The target was a DUF3256 family protein from Bacteroidales.

Target sequence: MKRFFLFLFVCGALLPVQAQKMRDVFAHMPDSVLNLLTEYNRLDCIDFIENGQEAKVRNRLDGFSVLQKLTDNYLKLQLTASTEVEMKLLSGADSLEYIALSKTFSAPAKSSLVSLYTLDWKKLPLERYLKAPAFDAFWKQSASMTPAEADTLAALKQKMDLRLTTASFSDSDESLTFRLQPVQLEKEDSVKVSRQIQPLVYEWNRKQFVLPADKE

Starting minibinder sequence: DDDDDDDDSSSIIKQYIQAFIKAFRKTDDNEYTPDKLIDIADDFQNKYGGSNNKEEKQEALKELLEKLAKLQ

All structures and binding effects described here were computed, and none were measured.

## Step 1: position 15

Substituting Q to R at position 15 left the ranking about level with the starting design, which remained the reference. In the binder's first helix, Q15 had rested against target A107. Arginine kept that contact and added a hydrogen bond to the A107 backbone, with no evident benefit.

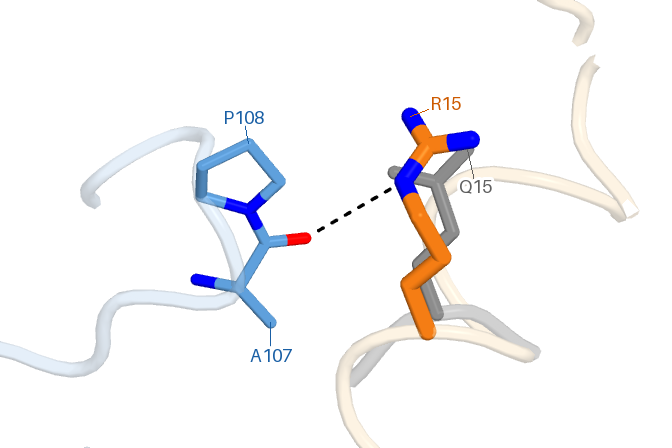
Q to R at position 15 beside target A107 and P108, with the old side chain gray, the new one orange and target residues blue. Each close-up shows one of several predicted models, with close polar atoms joined by dashes; the text goes by what most predictions agree on, which may be fewer bonds.

## Step 2: position 32

With Y to D at position 32, the binder ranked neither higher nor lower, and the reference stayed. This loop tyrosine had only grazed target N35, and aspartate found no lasting partner. Binder S9 gained a hydrogen bond to target Q184, but the ring itself seemed dispensable in this design.

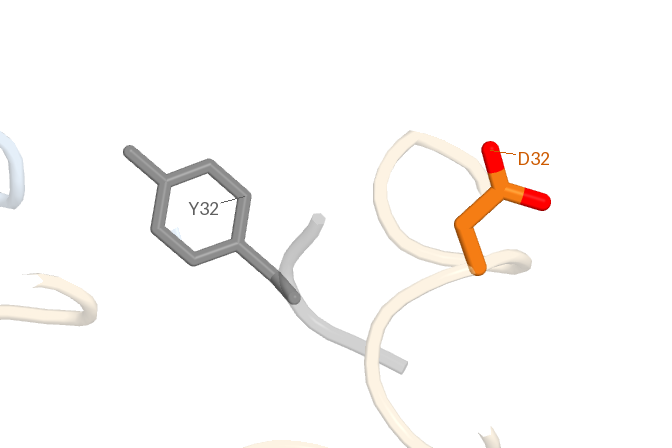
Y to D at position 32, with the old binder laid onto the new pose and no target residue near enough to draw.

## Step 3: position 20

The substitution F to K at position 20 ranked far lower than the reference and was discarded. F20, in the first helix, had packed against target F105, and with lysine no reliable complex was predicted. A flexible, charged side chain was probably a poor replacement for a ring lying against another nonpolar ring.

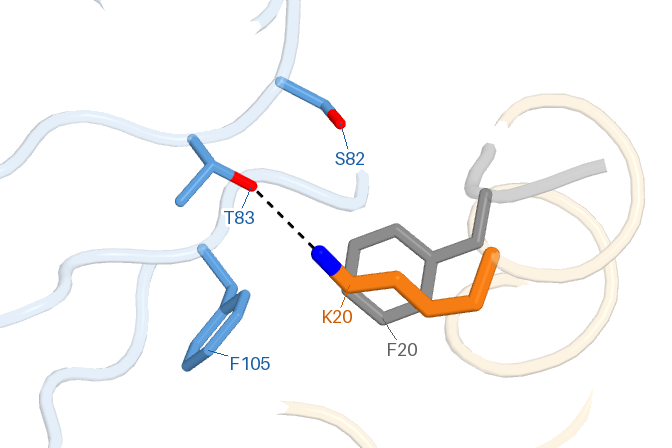
F to K at position 20, shown with target S82, T83 and F105.

## Step 4: position 65

Changing L to Q at position 65 was computed to be unfavorable, so leucine stayed. From the third helix, L65 had contacted target F105 and S111. Glutamine still touched F105 and hydrogen-bonded to S111, while binder K57 stopped packing against target D161. The new bond apparently did not repay the cost of placing a polar amide against an aromatic surface.

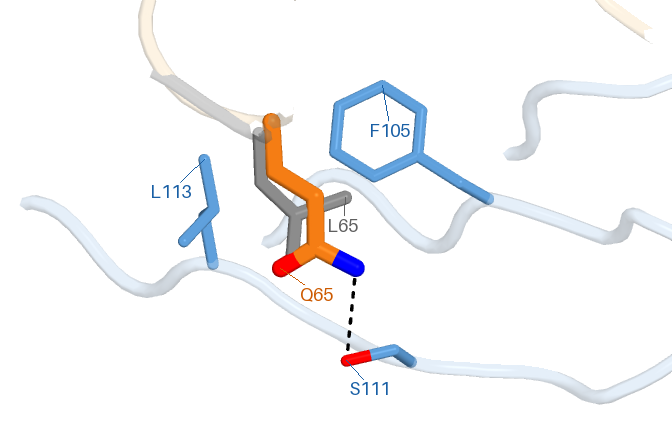
L to Q at position 65, shown with target F105, S111 and L113.

## Step 5: position 69

The binder with A to E at position 69 ranked worse and was not kept. A69, late in the third helix, had hydrogen-bonded to target K103 through its backbone. Glutamate replaced this with a salt bridge to K103 and packed against target K103 and L113, while binder Q72 reached target L79. The added contacts did not explain the decline, though partly burying a carboxylate may have cost more than the charge pair returned.

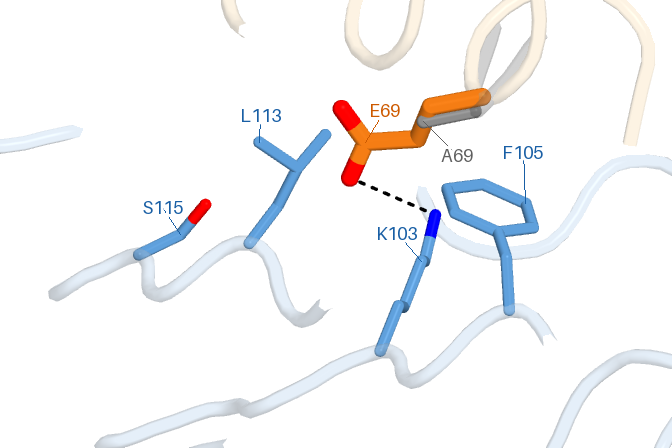
A to E at position 69, shown with target K103, F105, L113 and S115.

## Step 6: position 16

Y to K at position 16 was computed to be strongly unfavorable, and the reference was unchanged. This first-helix tyrosine had lain against target A107, A109 and S111 and hydrogen-bonded to the A109 backbone. The lysine variant could not be placed on the target with confidence, suggesting that these small residues needed a broad, uncharged side chain to cover them.

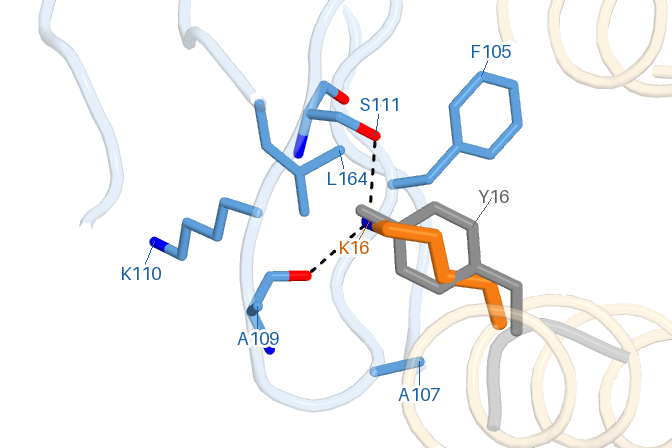
Y to K at position 16, shown with target F105, A107, A109, K110, S111 and L164.

## Step 7: position 65

Substituting L to G at position 65 ranked much lower, and leucine was again retained. The side chain that had met target F105 and S111 was gone, and no dependable binding arrangement emerged. Glycine both removes nonpolar surface and tends to destabilize helices, so either effect could have made it more damaging than glutamine.

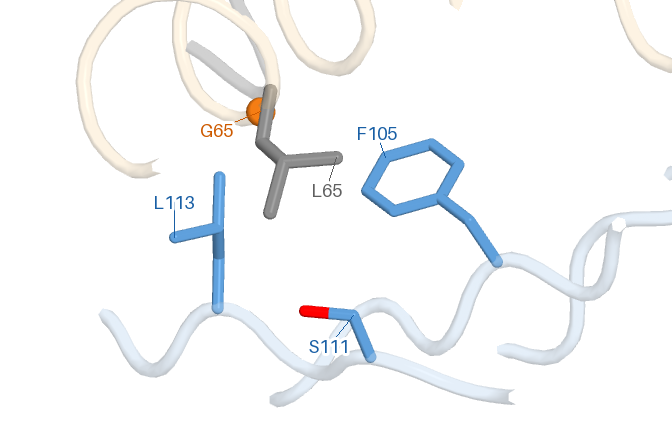
L to G at position 65, shown with target F105, S111 and L113.

## Step 8: position 26

The ranking was essentially unchanged by K to A at position 26, which was not adopted. The loop lysine had only brushed target L61, and alanine made no persistent contact. Elsewhere, binder D8 settled against target Q184 and binder A23 against target T80, without a net gain. The lysine seemed to contribute little.

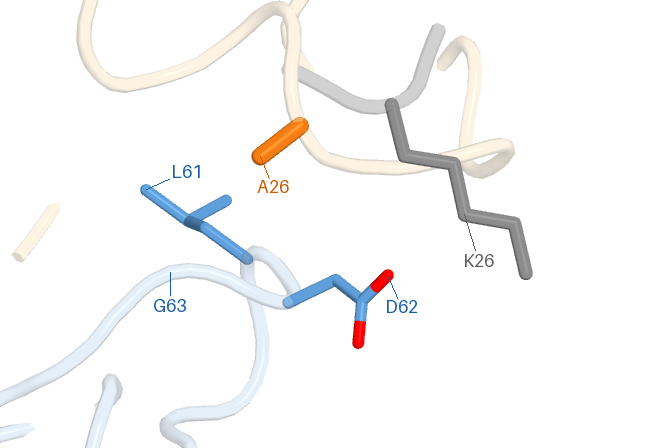
K to A at position 26, shown with target L61, D62 and G63.

## Step 9: positions 25, 32 and 57

Together, R to L at position 25, Y to S at position 32 and K to E at position 57 ranked far worse, and all were dropped. The predicted complex became unreliable. Binder loop residues R25 and Y32 had made little or no target contact, whereas K57 in the third helix had formed a salt bridge with target D161. Turning that attraction into repulsion was a plausible cause, but the charge reversal was not tested alone.

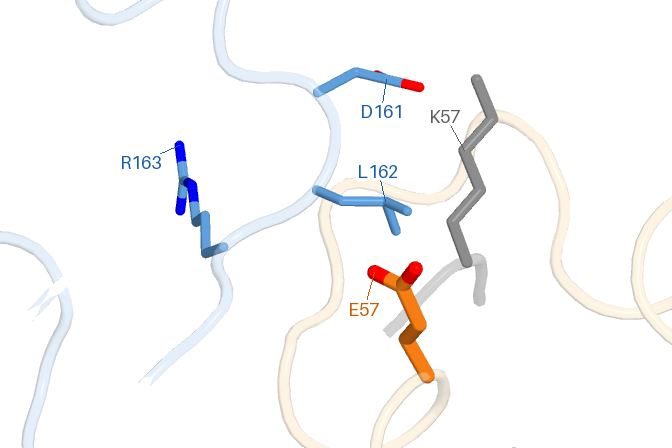
K to E at position 57, with the variant laid onto the earlier design's pose beside target D161, L162 and R163.

## Step 10: position 72

Q to D at position 72 ranked on a par with the reference, which kept its glutamine. This last binder residue had packed against target L36 and T83, with hydrogen bonds to T83 and the backbones of N35 and L36. Aspartate lost the L36 backbone bond but reached target L79 and formed a salt bridge with target K103. Binder S9 also bonded to target Q184, and binder L68 met target F105. As in step 5, pairing an acid with K103 brought no advantage.

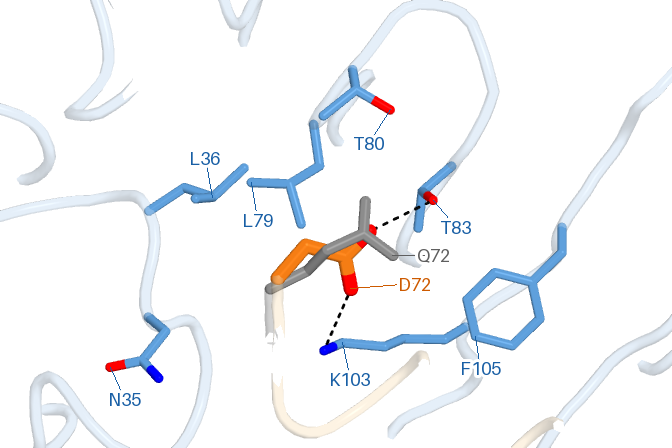
Q to D at position 72, shown with target N35, L36, L79, T80, T83, K103 and F105.

## Step 11: positions 8, 15 and 65

Combining D to T at position 8, Q to M at position 15 and L to K at position 65 was computed to be highly unfavorable, so the reference stood. Binder D8 had skimmed target Q184, Q15 had touched target A107, and L65 had packed on target F105 and S111. The variant had no trustworthy placement. A charge at position 65 fitted the earlier pattern of losses there, although the other substitutions could have contributed.

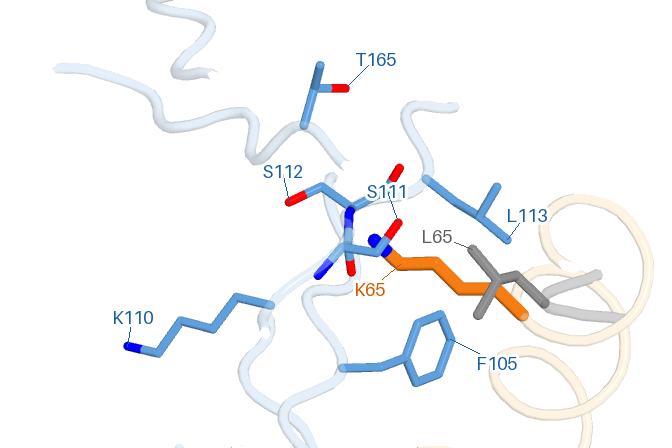
L to K at position 65, with the variant laid onto the earlier design's pose near target F105, S111 and L113.

## Step 12: positions 9, 24 and 65

The combination of S to T at position 9, F to Y at position 24 and L to F at position 65 ranked higher and became the reference. In the first helix, T9 kept serine's contact with target L162 and added hydrogen bonds to target D161 and Q184. Loop residue Y24 lay against target L61, as phenylalanine had. F65 retained target F105 and S111 and extended to L164.

Binder Y16 and A69 now also met target F105, and binder Y48 met target D161. In exchange, Y16 stopped packing on target A109 and S111, and binder K54 lost its bond to the target Q158 backbone. Fuller nonpolar coverage of F105 and the threonine's bonds could both have helped, but no substitution could be credited individually.

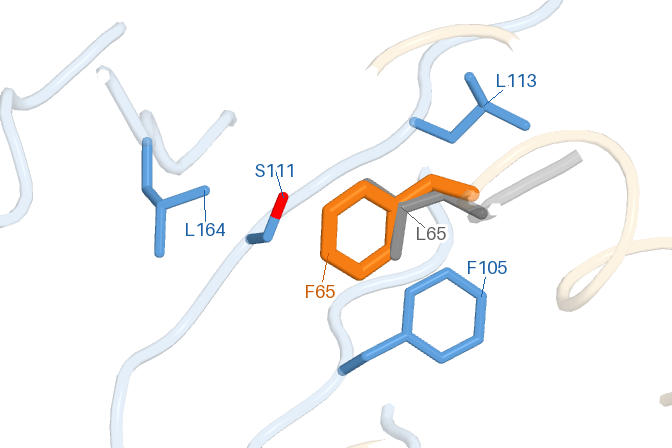
L to F at position 65, shown with target F105, S111, L113 and L164.

## Step 13: position 61

With L to H at position 61, the binder ranked far below the new reference, and the substitution was rejected. In the third helix, binder L61 had packed against target L162 and L164, whereas histidine reached only L162. The binder shifted, separating its Y32 from target L61 and its Y48 from target D161. A rigid, polar ring probably fitted poorly against the target's leucines.

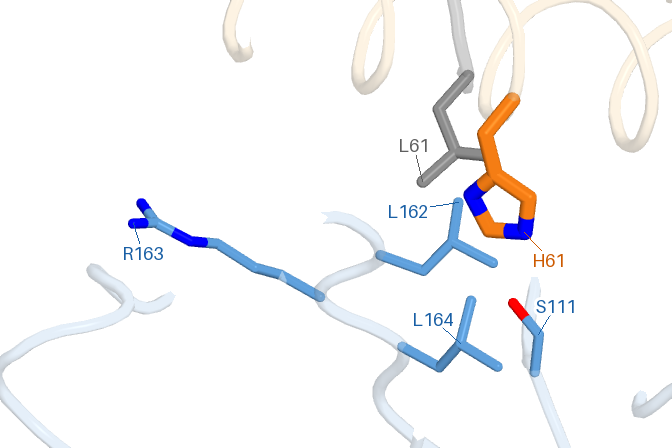
L to H at binder position 61, shown with target S111, L162, R163 and L164.

## Step 14: position 19

A to R at position 19 ranked better and was carried forward in the reference. The first-helix alanine had scarcely reached target S82, S106 and A107, while arginine packed against S82 and A107. Binder Y16 regained target S111, although binder F65 lost target L164. No salt bridge appeared, so the benefit likely came from the longer side chain filling a gap.

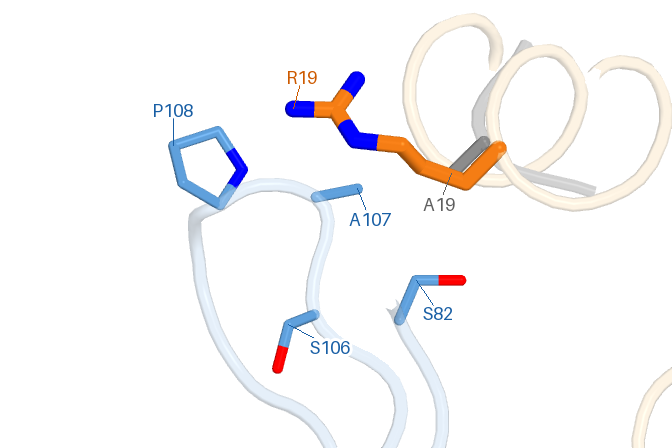
A to R at position 19, shown with target S82, S106, A107 and P108.

## Step 15: position 23

Substituting A to D at position 23 was computed to be very unfavorable, and alanine stayed. At the end of the first helix, A23 had made only glancing contact with target L61. Aspartate packed against target T80 and hydrogen-bonded to T80 and S82, but binder Y16 lost target S111 and binder Y48 lost target D161. Accommodating the carboxylate may have stripped it of water and disturbed the fit farther away.

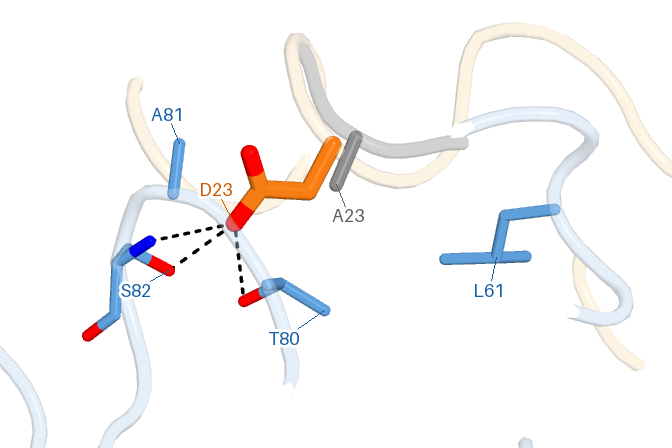
A to D at position 23, shown with target L61, T80, A81 and S82.

## Step 16: position 8

The substitution D to E at position 8 ranked lower and was set aside. In the current reference, D8 near the start of the first helix packed against target Q184, which glutamate hardly touched. The charge was unchanged, so the shorter side chain may simply have fitted better.

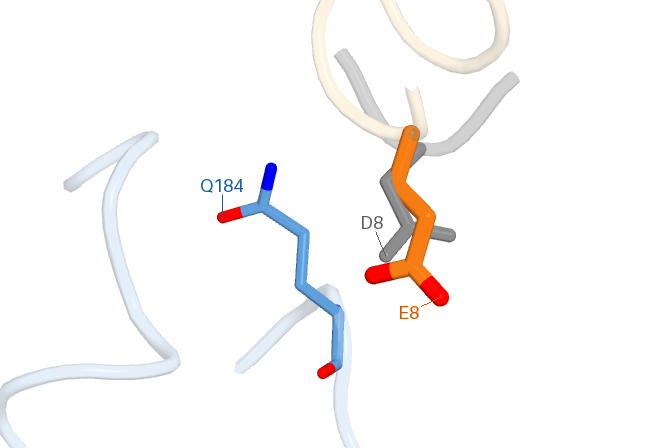
D to E at position 8, shown with target Q184.

## Step 17: positions 20, 25 and 72

A variant with F to I at position 20, R to M at position 25 and Q to D at position 72 ranked much worse and was not retained. Binder F20 had contacted target F105, R25 had by now settled on target L61, and Q72 had met target N35, L36 and T83. No convincing complex was predicted. Since D72 had been tolerated on the starting design, suspicion fell on the other substitutions, especially the loss of the F20 ring, though neither was isolated.

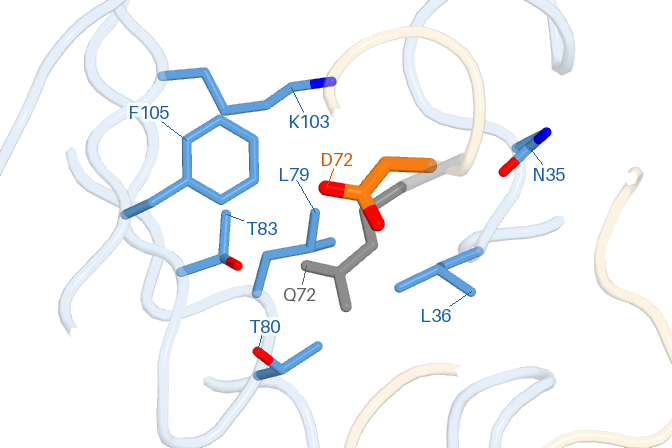
Q to D at position 72, shown with target N35, L36, L79, T80, T83, K103 and F105.

## Step 18: position 16

Y to F at position 16 was computed to be roughly neutral, and the reference kept tyrosine. Y16 had packed on target F105, S106, A107 and S111 and hydrogen-bonded to the A109 backbone. Phenylalanine gave up that bond but added packing against target A109, K110 and L164, while binder R25 formed a salt bridge with target D62. Alongside the lysine result, this suggested that the ring mattered more than its hydroxyl.

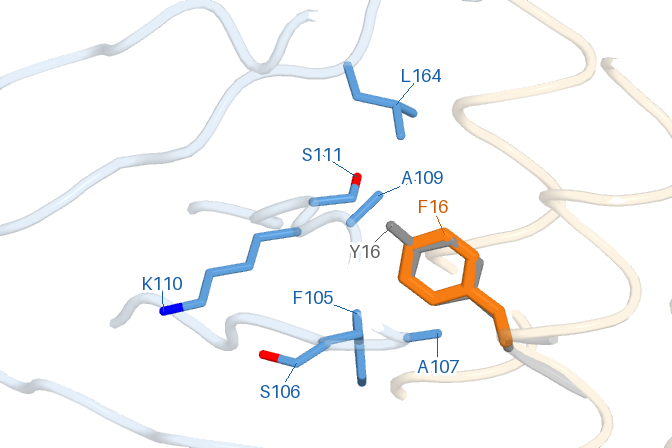
Y to F at position 16, shown with target F105, S106, A107, A109, K110, S111 and L164.

## The final design and the target's preferences

The best design was the reference from step 14, carrying S to T at position 9, A to R at position 19, F to Y at position 24 and L to F at position 65. It ranked far higher than the starting design, and its interface was predicted with confidence.

Final sequence: DDDDDDDDTSSIIKQYIQRFIKAYRKTDDNEYTPDKLIDIADDFQNKYGGSNNKEEKQEALKELFEKLAKLQ

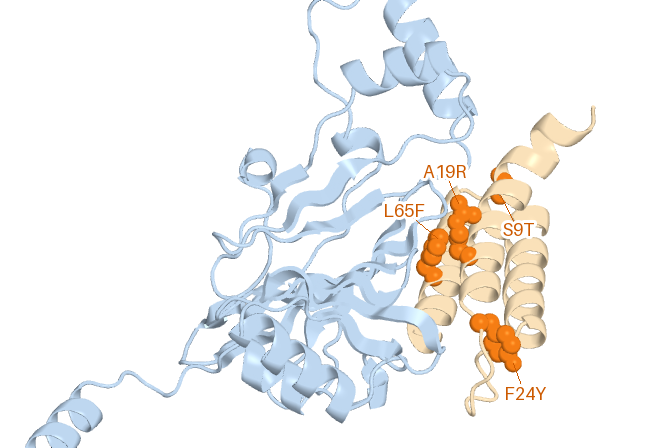
The final complex, with the target pale blue, the binder pale orange and side chains that differ from the start as orange spheres.

The predictions favored a nonpolar center around target F105, L162 and L164. On the binder, this meant tyrosine or phenylalanine at position 16, phenylalanine at 20, leucine at 61 and a large hydrophobic residue at 65, where phenylalanine belonged to an improved combination. Binder I12 also packed against target L162, V183 and Q184 but was never varied.

Around that center, the predictions favored arginine at binder position 19, reaching target S82 and A107, and aspartate over glutamate at 8. The best design also paired binder T9 with target Q184 and binder K57 and Y48 with target D161, although their separate contributions were unresolved. Binder positions 15, 26, 32 and 72 each tolerated the single substitution tried in the starting design.

The predictions argued against lysine at binder positions 16 and 20, histidine at 61, glutamine or glycine at 65, and acidic replacements for the alanines at 23 and 69. An added hydrogen bond or salt bridge was not enough to improve predicted binding, particularly when it came at the expense of nonpolar packing.